# A minibinder against PaaI, edit by edit

Our target is the phenylacetic acid degradation protein PaaI from a Deltaproteobacteria bacterium, and our binder is a 92-residue miniprotein. Every structure and binding effect here comes from computation, and none has been measured.

Target sequence: MMPPSQDHEWIKELFFRAAFVRDMGIELTCVGEDYVETALDITGRMTQQDGFVHAGVLATLADHTGGGAGWTACRRDQTVLSVEFKISMLRPAMGPRLRCRAEVIRAGKSVIFTEATVLGGDGREVARLTQTLAVVPIGIGNR

Starting binder: MSKFKIIIKKDGDGVLLSIKDLKTGQEVWRYFPPSQKEYLSLKIAVERMLSNFDLTKEDREYLAKIIAEAVAAAFNAKSGTVTEIIIEAEKN

Folding the sequences together gives this model.
């Protein structure tokens, strides 16, 4: 099995290819050997009717961070697609800033399992996501 | 006493920014769509990115001005253009 790239510059570029992610203002703060860390400043457009961070924002942050972690276990000619994820909303989430860390739990040839933890503005865990990713070849038009 | 490597890449219609503390190796990345190209919006966002580093408020504001100006200028560049800046936040 080929070891993952330690340079990880290509992961940083892949992380920001998704237009939805580009518009949210997600910061990529660490790409490690088998993990990725992110942060997100919360704006008024991201809150739900009671002033807490919308669950969709939490899910997007955790899902994409999990995909980032999945890339650490891929070759440069591969990417990952989400097969399924489950997110547990553990506490009401507040800004001003969320932090997320996702790590590879197990990487096989065709499937990668990741887990992501989201911390609220007070540093407490507000959400946890588990994710199954399929490993696929990168398409020609996206290079 | 910090030294930073700033990489600014025009990527399609937007700009990808990297800020790396060369002493610690800590690095943060963020993409700016063309809807966020106005200088004041960029300066606020860059100041937030700089909050990932152990900097004084004065150094953070100084660096944010320089970096935001460079990012704003990069929106006018040809896609694929990369600009690298080395900045030292030194109190000497």
């Amino acid at each position: 099995m080929m070891p993952p790239s330690q340079d990880h510059e290509w992961i940083k570029e892949l992380f920001f290819r998704a237009a939805f992610v580009r518009d949210m203002g997600i910061e990529l703060t660490c790409v490690g050997e088998d993990y990725v860390e992110t942060a997100l400043d919360i704006t008024g457009r991201m809150t739900q009717q009671d002033g807490f961070v919308h669950a969709g924002v939490l899910a997007t942050l955790a899902d994409h961070t999990g995909g980032g972690a999945g890339w650490t276990a891929c070759r440069r000619d591969q990417t990952v697609l989400s097969v399924e994820f489950k997110i547990s909303m553990l506490r009401p989430a507040m800004g001003p800033r969320l932090r997320c860390r996702a790590e590879v739990i197990r990487a096989g040839k065709s499937v990668i399992f990741t887990e992501a933890t989201v911390l609220g503005g007070d540093g407490r865990e507000v959400a946890r996501l588990t994710q199954t990713l399929a490993v696929v070849p990168i398409g020609i038009g996206n290079r | 006493m910090s030294k930073f490597k700033i990489i600014i890449k025009k990527d399609g219609d937007g700009v990808l920014l990297s800020i790396k503390d060369l002493k610690t190796g800590q690095e943060v990345w963020r993409y700016f769509p063309p809807s966020q190209k106005e200088y004041l919006s960029l300066k606020i966002a860059v100041e937030r990115m700089l909050s990932n580093f152990d900097l004084t408020k004065e150094d953070r504001e100084y660096l944010a001005k320089i970096i935001a100006e460079a990012v704003a200028a990069a929106f006018n560049a040809k896609s694929g253009t990369v600009t690298e800046i080395i900045i030292e936040a030194e109190k000497n």

The binder's third strand lies alongside a target strand, where its Trp29 makes a backbone hydrogen bond with the target's Leu28. Binder residues Leu16, Trp29 and Tyr31 gather around Phe16 on a target helix. Nearby, the binder's first helix offers Arg48, Met49 and Asn52 to a polar patch made of the target's Glu27, Asp41, Arg97 and Arg99.

Each trial edits the parent, the best binder so far, and is judged against it.

## Strand 3 and its neighbours

Trial 1. How would you classify the effect of R30W on binding: increased, decreased or unchanged?

Prediction: greatly decreased. The parent's Arg30, on strand 3, rests against the target's Gly25 and Glu27. With tryptophan there, the binder finds no reliable placement. A rigid, bulky ring may fit poorly where a flexible, positive side chain lay beside an acid.

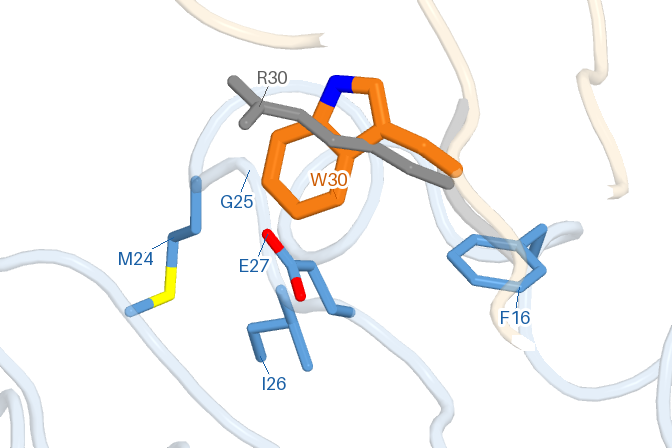
R30W laid onto the parent's pose near target Gly25 and Glu27, with the old side chain gray, the new one orange and target residues blue. Each close-up shows one of several predicted models, with close polar atoms joined by dashes; the text follows the consensus of the predictions, so the two can differ.

Trial 2. What is your verdict on D11R/W29F: a help, a hindrance or neither?

Prediction: a hindrance. On strand 1, Asp11 forms a salt bridge with the target's Arg22, so arginine turns attraction into likely repulsion. Phe29 keeps the backbone bond and the packing on target Lys12 and Phe16, adding Leu28, while the binder's Arg30 leaves Gly25. The charge reversal is a plausible culprit, but the edits are not separated.

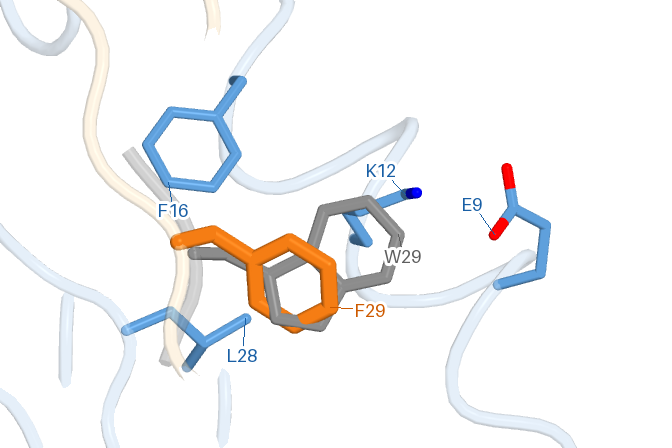
W29F with target Glu9, Lys12, Phe16 and Leu28.

Trial 3. Good or bad for binding: P33M/M49S?

Prediction: very bad. Pro33, in a loop, only grazes the target's Arg22 and Asp23, while Met49 in helix 1 leans on its Glu27. The variant has no dependable pose. Losing proline may loosen the loop, and serine may be too short to replace methionine's packing.

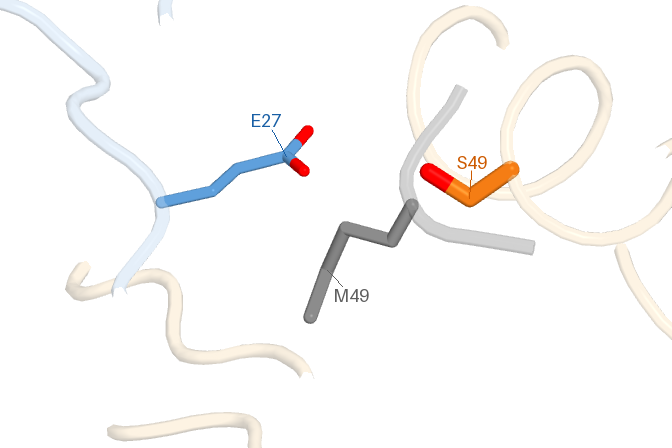
M49S laid onto the parent's pose beside target Glu27.

Trial 4. With W29E in the binder, would the complex be more or less stable?

Prediction: less stable. Glu29 retains the backbone bond and still meets the target's Lys12 and Phe16. However, it brings a negative charge near the target's Glu9 and offers far less nonpolar surface than tryptophan. Either could account for the decline.

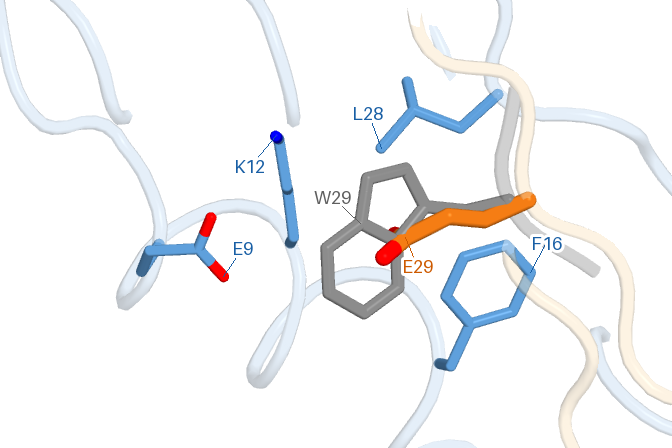
W29E with target Glu9, Lys12, Phe16 and Leu28.

Trial 5. In what direction, if any, would L16M/Y31P move binding?

Prediction: upward. Met16 on strand 2 touches the target's Phe16, as leucine did. Pro31 on strand 3 keeps tyrosine's contacts with Phe16 and Arg22 and adds Gly25, while the binder's Trp29 settles against Leu28. Salt bridges to the target's Lys12, Arg22 and Asp41 disappear, so snugger packing may matter more here than those charge pairs. Both edits enter the parent, and neither can take sole credit.

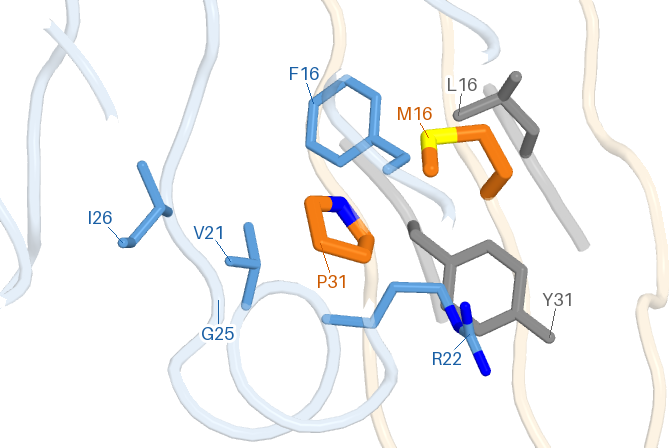
L16M/Y31P with target Phe16, Val21, Arg22 and Gly25.

## Helix 1 and the target's sheet

Trial 6. Does S51W/N52T leave binding increased, decreased or unchanged?

Prediction: decreased. In helix 1, Asn52 hydrogen-bonds to the target's Glu27 and Arg99, and the shorter, branched threonine loses those bonds. Trp51 lies against the target's Arg97, which serine merely brushed, but apparently does not compensate.

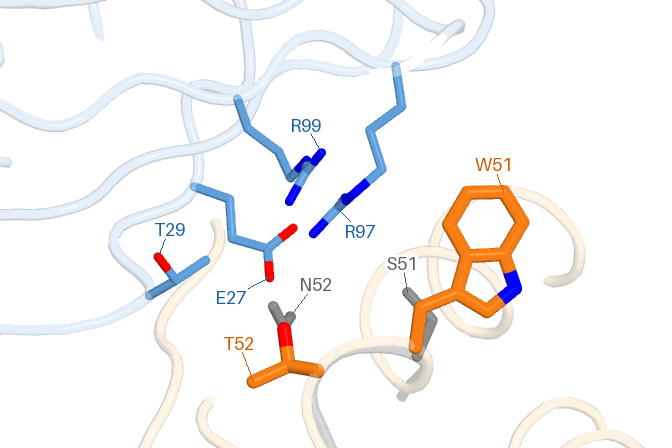
S51W/N52T with target Glu27, Thr29, Arg97 and Arg99.

Trial 7. Is R48N a help, a hindrance or neither?

Prediction: a help. The parent's Arg48 touches the target's Asp41 but no longer forms a salt bridge with it. Asn48 hydrogen-bonds to Asp41 and packs against both it and Arg97. A short, neutral amide seems well suited to a spot bordered by opposite charges. R48N is carried forward.

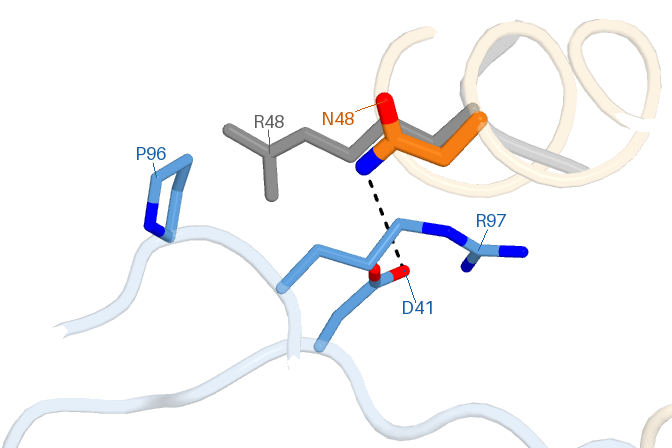
R48N with target Asp41, Pro96 and Arg97.

Trial 8. Is M16Y/E27A/V28A good or bad for binding?

Prediction: very bad. Tyr16 still meets the target's Phe16. Alanine at binder position 27, on strand 3, removes an acid near the target's Glu9, which should be harmless. Ala28, though, scarcely reaches the target's Glu27 and Thr29, where valine packed. That loss is a reasonable suspect, although the larger Tyr16 may also contribute.

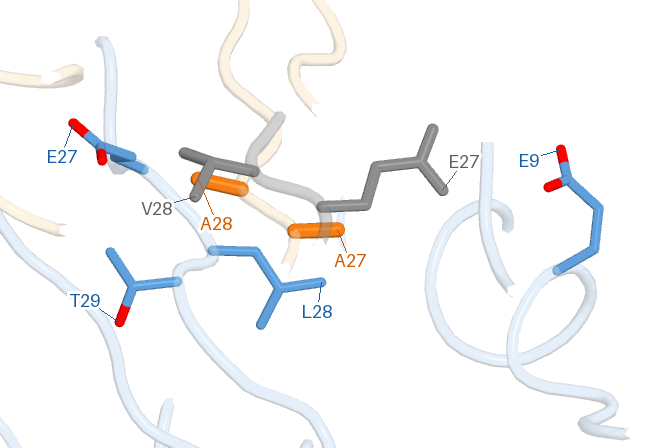
E27A/V28A with target Glu9, Glu27, Leu28 and Thr29.

Trial 9. Would Y39F make the complex more or less stable?

Prediction: about equally stable. This helix 1 position has no lasting contact with the target, with or without its hydroxyl. The binder's Val28 slips off the target's Glu27 at no evident cost. The parent keeps Tyr39.

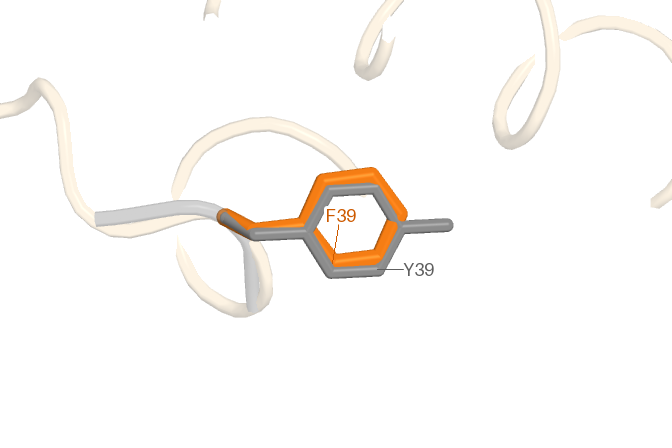
Y39F, with no target residue near enough to draw.

## The paired strands and their surroundings

Trial 10. Which way, if any, would V28Y move binding?

Prediction: sharply downward. Val28 sits against the target's Glu27 and Thr29, and tyrosine leaves the binder without a trustworthy pose. Valine is compact and favors strands, whereas a large ring may crowd the strand pairing.

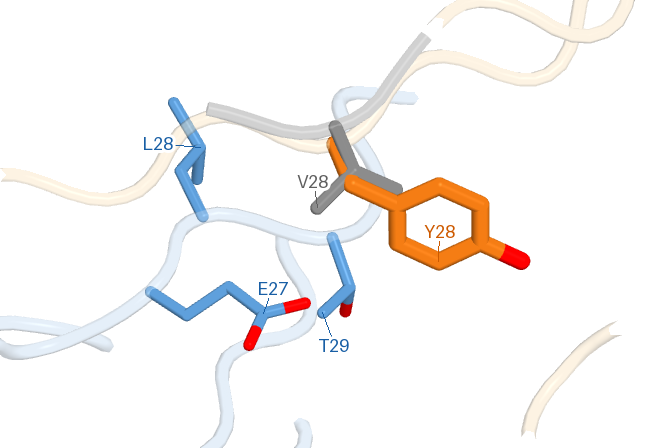
V28Y with target Glu27, Leu28 and Thr29.

Trial 11. How would you classify binding after W29Y/A73E/A77Q: increased, decreased or unchanged?

Prediction: essentially unchanged. Tyr29 reproduces tryptophan's backbone bond and its packing on the target's Lys12, Phe16 and Leu28, so another aromatic ring seems able to serve. Glu73 in helix 2 and Gln77 in a loop make no regular contact, like the alanines they replace. None of these edits is kept.

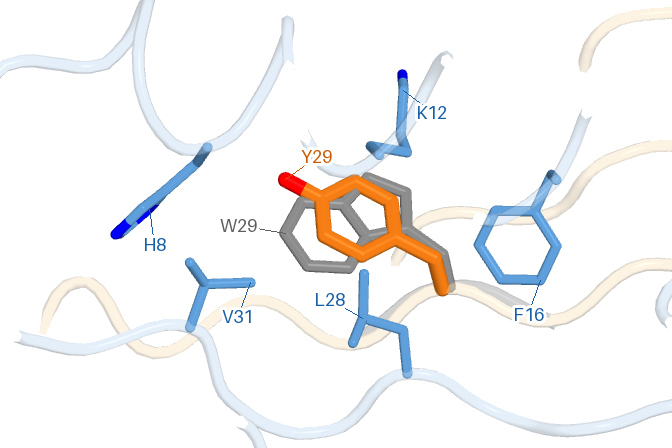
W29Y with target His8, Lys12, Phe16 and Leu28.

Trial 12. Your verdict on K9E/E27V/A70G: a help, a hindrance or neither?

Prediction: a help. The binder's Glu27 lies near the target's Glu9, and valine removes that pairing of like charges while only skimming target Leu28 and Thr29. Binder positions 9, on strand 1, and 70, in helix 2, have no consistent contact before or after. Relief of repulsion is plausible but not isolated, and the same relief does not rescue trial 8. All three edits join the parent.

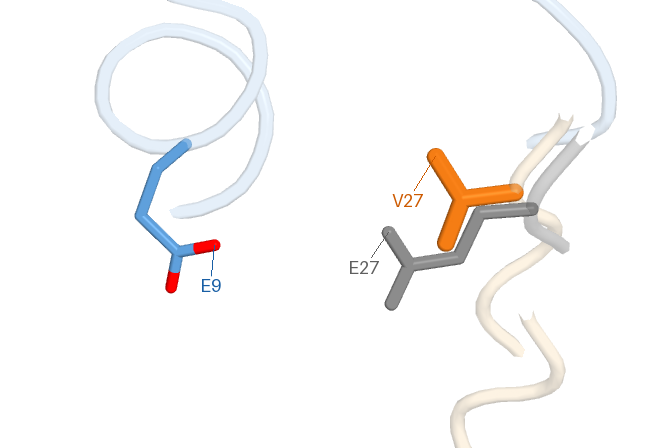
E27V beside target Glu9.

Trial 13. Good or bad for binding: W29Y/K37E?

Prediction: bad. In this parent, Trp29 also reaches the target's His8, a contact tyrosine misses. Glu37, in a loop, just brushes the target's Arg45, where lysine had no steady partner. The binder's Arg30 gains a salt bridge with target Glu27 but nears the positive Arg97, its Leu40 meets Asp41, and its Val28 leaves Glu27. These mixed shifts point to no single cause.

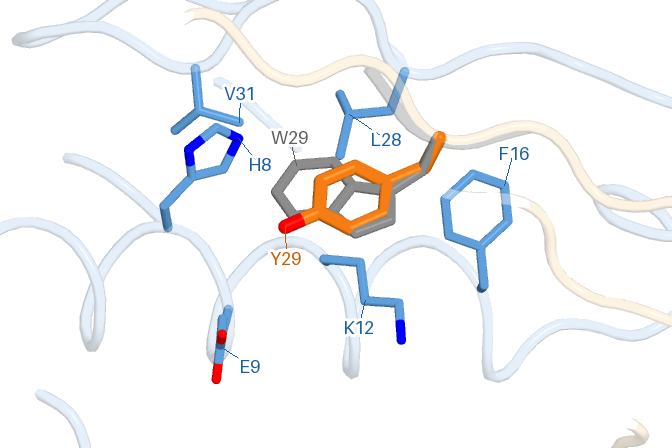
W29Y with target His8, Glu9, Lys12 and Phe16.

Trial 14. If D54N went into the binder, would the complex be more or less stable?

Prediction: much less stable. The variant has no credible pose, yet Asp54, in a loop after helix 1, has no steady target partner. The contacts do not explain this. Perhaps the charge supports the binder's own shape.

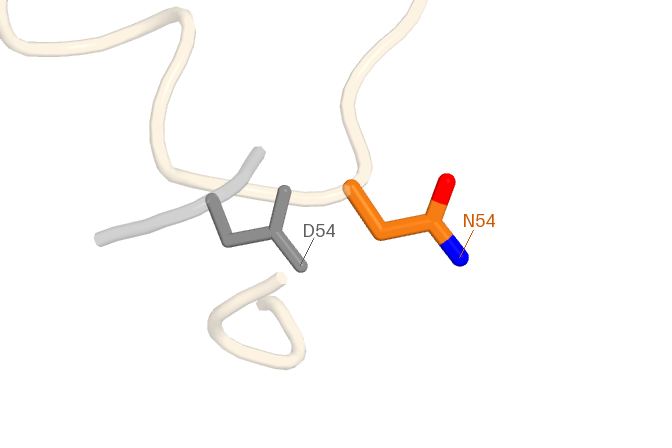
D54N laid onto the parent's pose, with no target residue near enough to draw.

Trial 15. In what direction, if any, would W29M/R30W shift binding?

Prediction: steeply downward. The edits remove Trp29's ring from the target's His8, Lys12, Phe16 and Leu28, along with Arg30, which now packs on target Glu27 and forms a salt bridge with Asp41. No convincing pose emerges. R30W alone has that effect in trial 1, so we learn little about methionine.

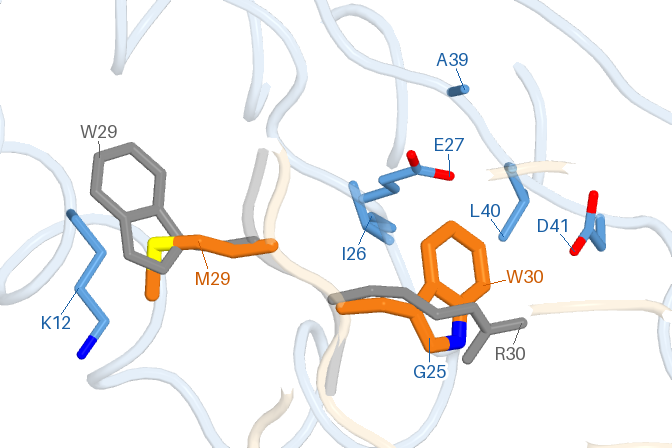
W29M/R30W laid onto the parent's pose near target Lys12, Glu27 and Asp41.

Trial 16. With W29Y/K37E/A45N, is binding increased, decreased or unchanged?

Prediction: roughly unchanged. Tyr29 again misses the target's His8, but now hydrogen-bonds to its Glu9, while Glu37 finds no partner. In helix 1, Asn45 packs on the target's Asp41, which alanine hardly touched, as the binder's Asn48 gives up that packing. Only A45N separates this variant from trial 13, so it appears to offset that decline. The parent stands.

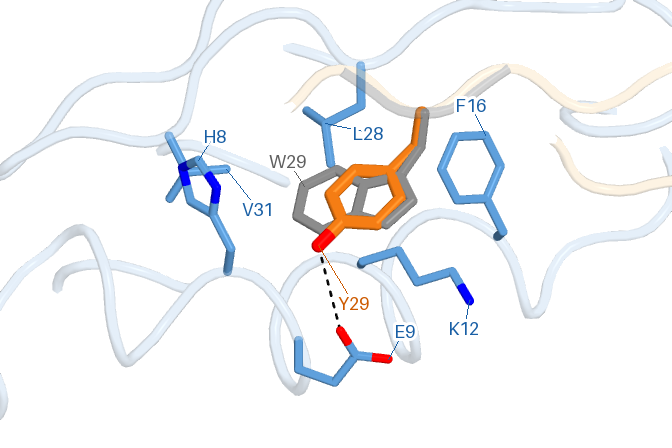
W29Y with target His8, Glu9, Lys12 and Phe16.

## Position 31 and helix 1

Trial 17. Would you call P31R/S35T/M49F a help, a hindrance or neither?

Prediction: a major hindrance. Arg31 gains a salt bridge with the target's Asp23, but loses proline's contact with Gly25 and sits near the like-charged Arg22. Thr35, in a loop, drops serine's faint touch on target Arg45, and Phe49 packs on target Glu27 as methionine did. The binder's Arg30 picks up Gly25, while its Val28 leaves Glu27. Position 31 is a likely cause, though not an isolated one.

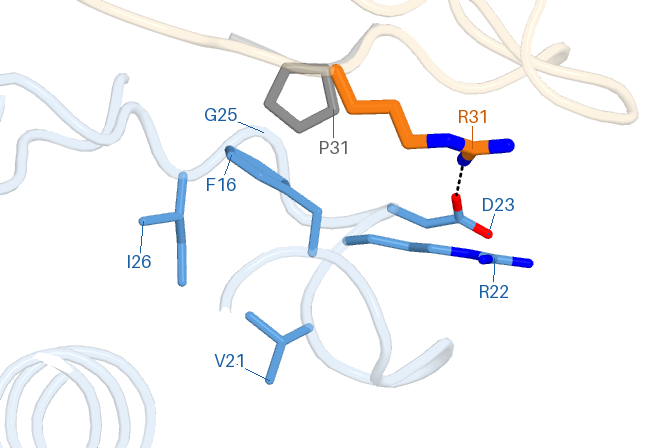
P31R with target Phe16, Arg22, Asp23 and Gly25.

Trial 18. Is P31Y/N48R good or bad for binding?

Prediction: very bad. Both edits restore starting residues, yet the binder adopts a different pose. Tyr31 abandons the target's Phe16, Arg22 and Gly25 for Gly51, Phe52, Met94 and the backbone of Asp50. Arg48 leaves target Asp41 and Arg97 for Pro92, Met94 and a salt bridge with Asp122, close to Arg124. Together, Pro31 and Asn48 seem to help hold this parent at its site.

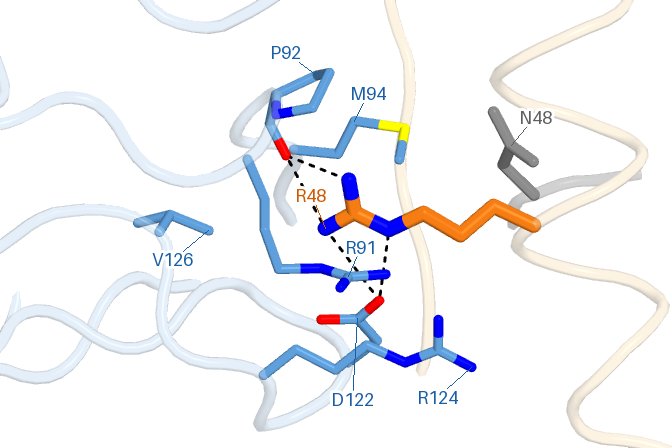
N48R, with the parent laid onto the new pose, near target Pro92, Met94, Asp122 and Arg124.

Trial 19. Would N52Q leave the complex more or less stable?

Prediction: less stable. Gln52 keeps the hydrogen bond to the target's Glu27 and the packing on Thr29, but loses the bond to Arg99. The binder's Arg30 also picks up Gly25. An extra methylene probably puts the amide out of position to bridge the acid and the base.

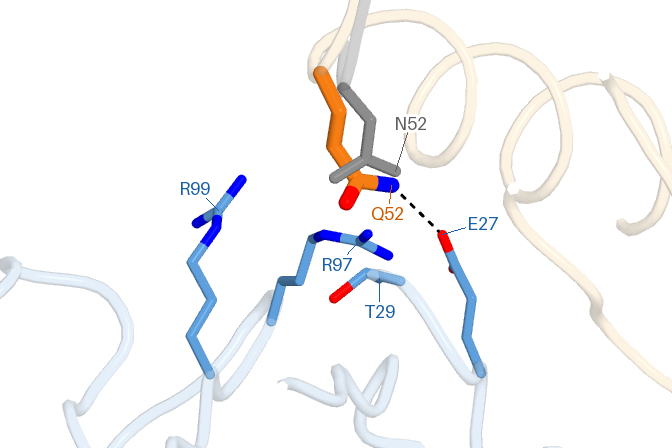
N52Q with target Glu27, Thr29, Arg97 and Arg99.

## The whole interface

The best design comes from trial 12 and carries K9E/L16M/E27V/Y31P/R48N/A70G. It is predicted to bind far better than the start, with a confidently modelled interface.

Final binder: MSKFKIIIEKDGDGVMLSIKDLKTGQVVWRPFPPSQKEYLSLKIAVENMLSNFDLTKEDREYLAKIIAEGVAAAFNAKSGTVTEIIIEAEKN

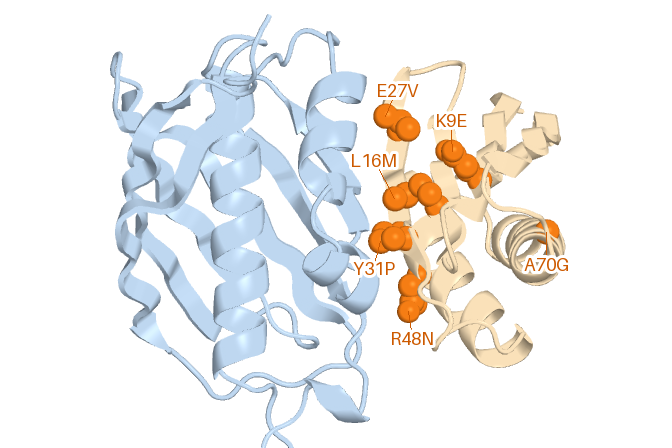
The final complex, with the target pale blue, the binder pale orange and side chains that differ from the start as orange spheres.

So what does this target want? The predictions favor a binder strand paired with the target's Leu28, with compact Val28 beside the pairing and an aromatic residue at binder position 29. Tryptophan there covers the target's His8, Lys12, Phe16 and Leu28, and tyrosine is tolerated in some combinations. Met16 and Pro31, favored as a pair, complete the nonpolar cluster around the target's Phe16.

On the polar side, the predictions favor the binder's Arg30 against target Glu27 and Asp41, and short, neutral amides on helix 1: Asn48 for Asp41 and Arg97, and Asn52 to bridge Glu27 and Arg99. The binder's Met49 and Ser51 add packing on target Glu27 and a hydrogen bond to Arg99, respectively.

They argue against large rings at binder positions 28 and 30, a longer amide at 52, and replacing Asp54 with asparagine. They also suggest avoiding acids near the target's Glu9 and arginines near its Arg22, though that evidence comes mostly from combined edits.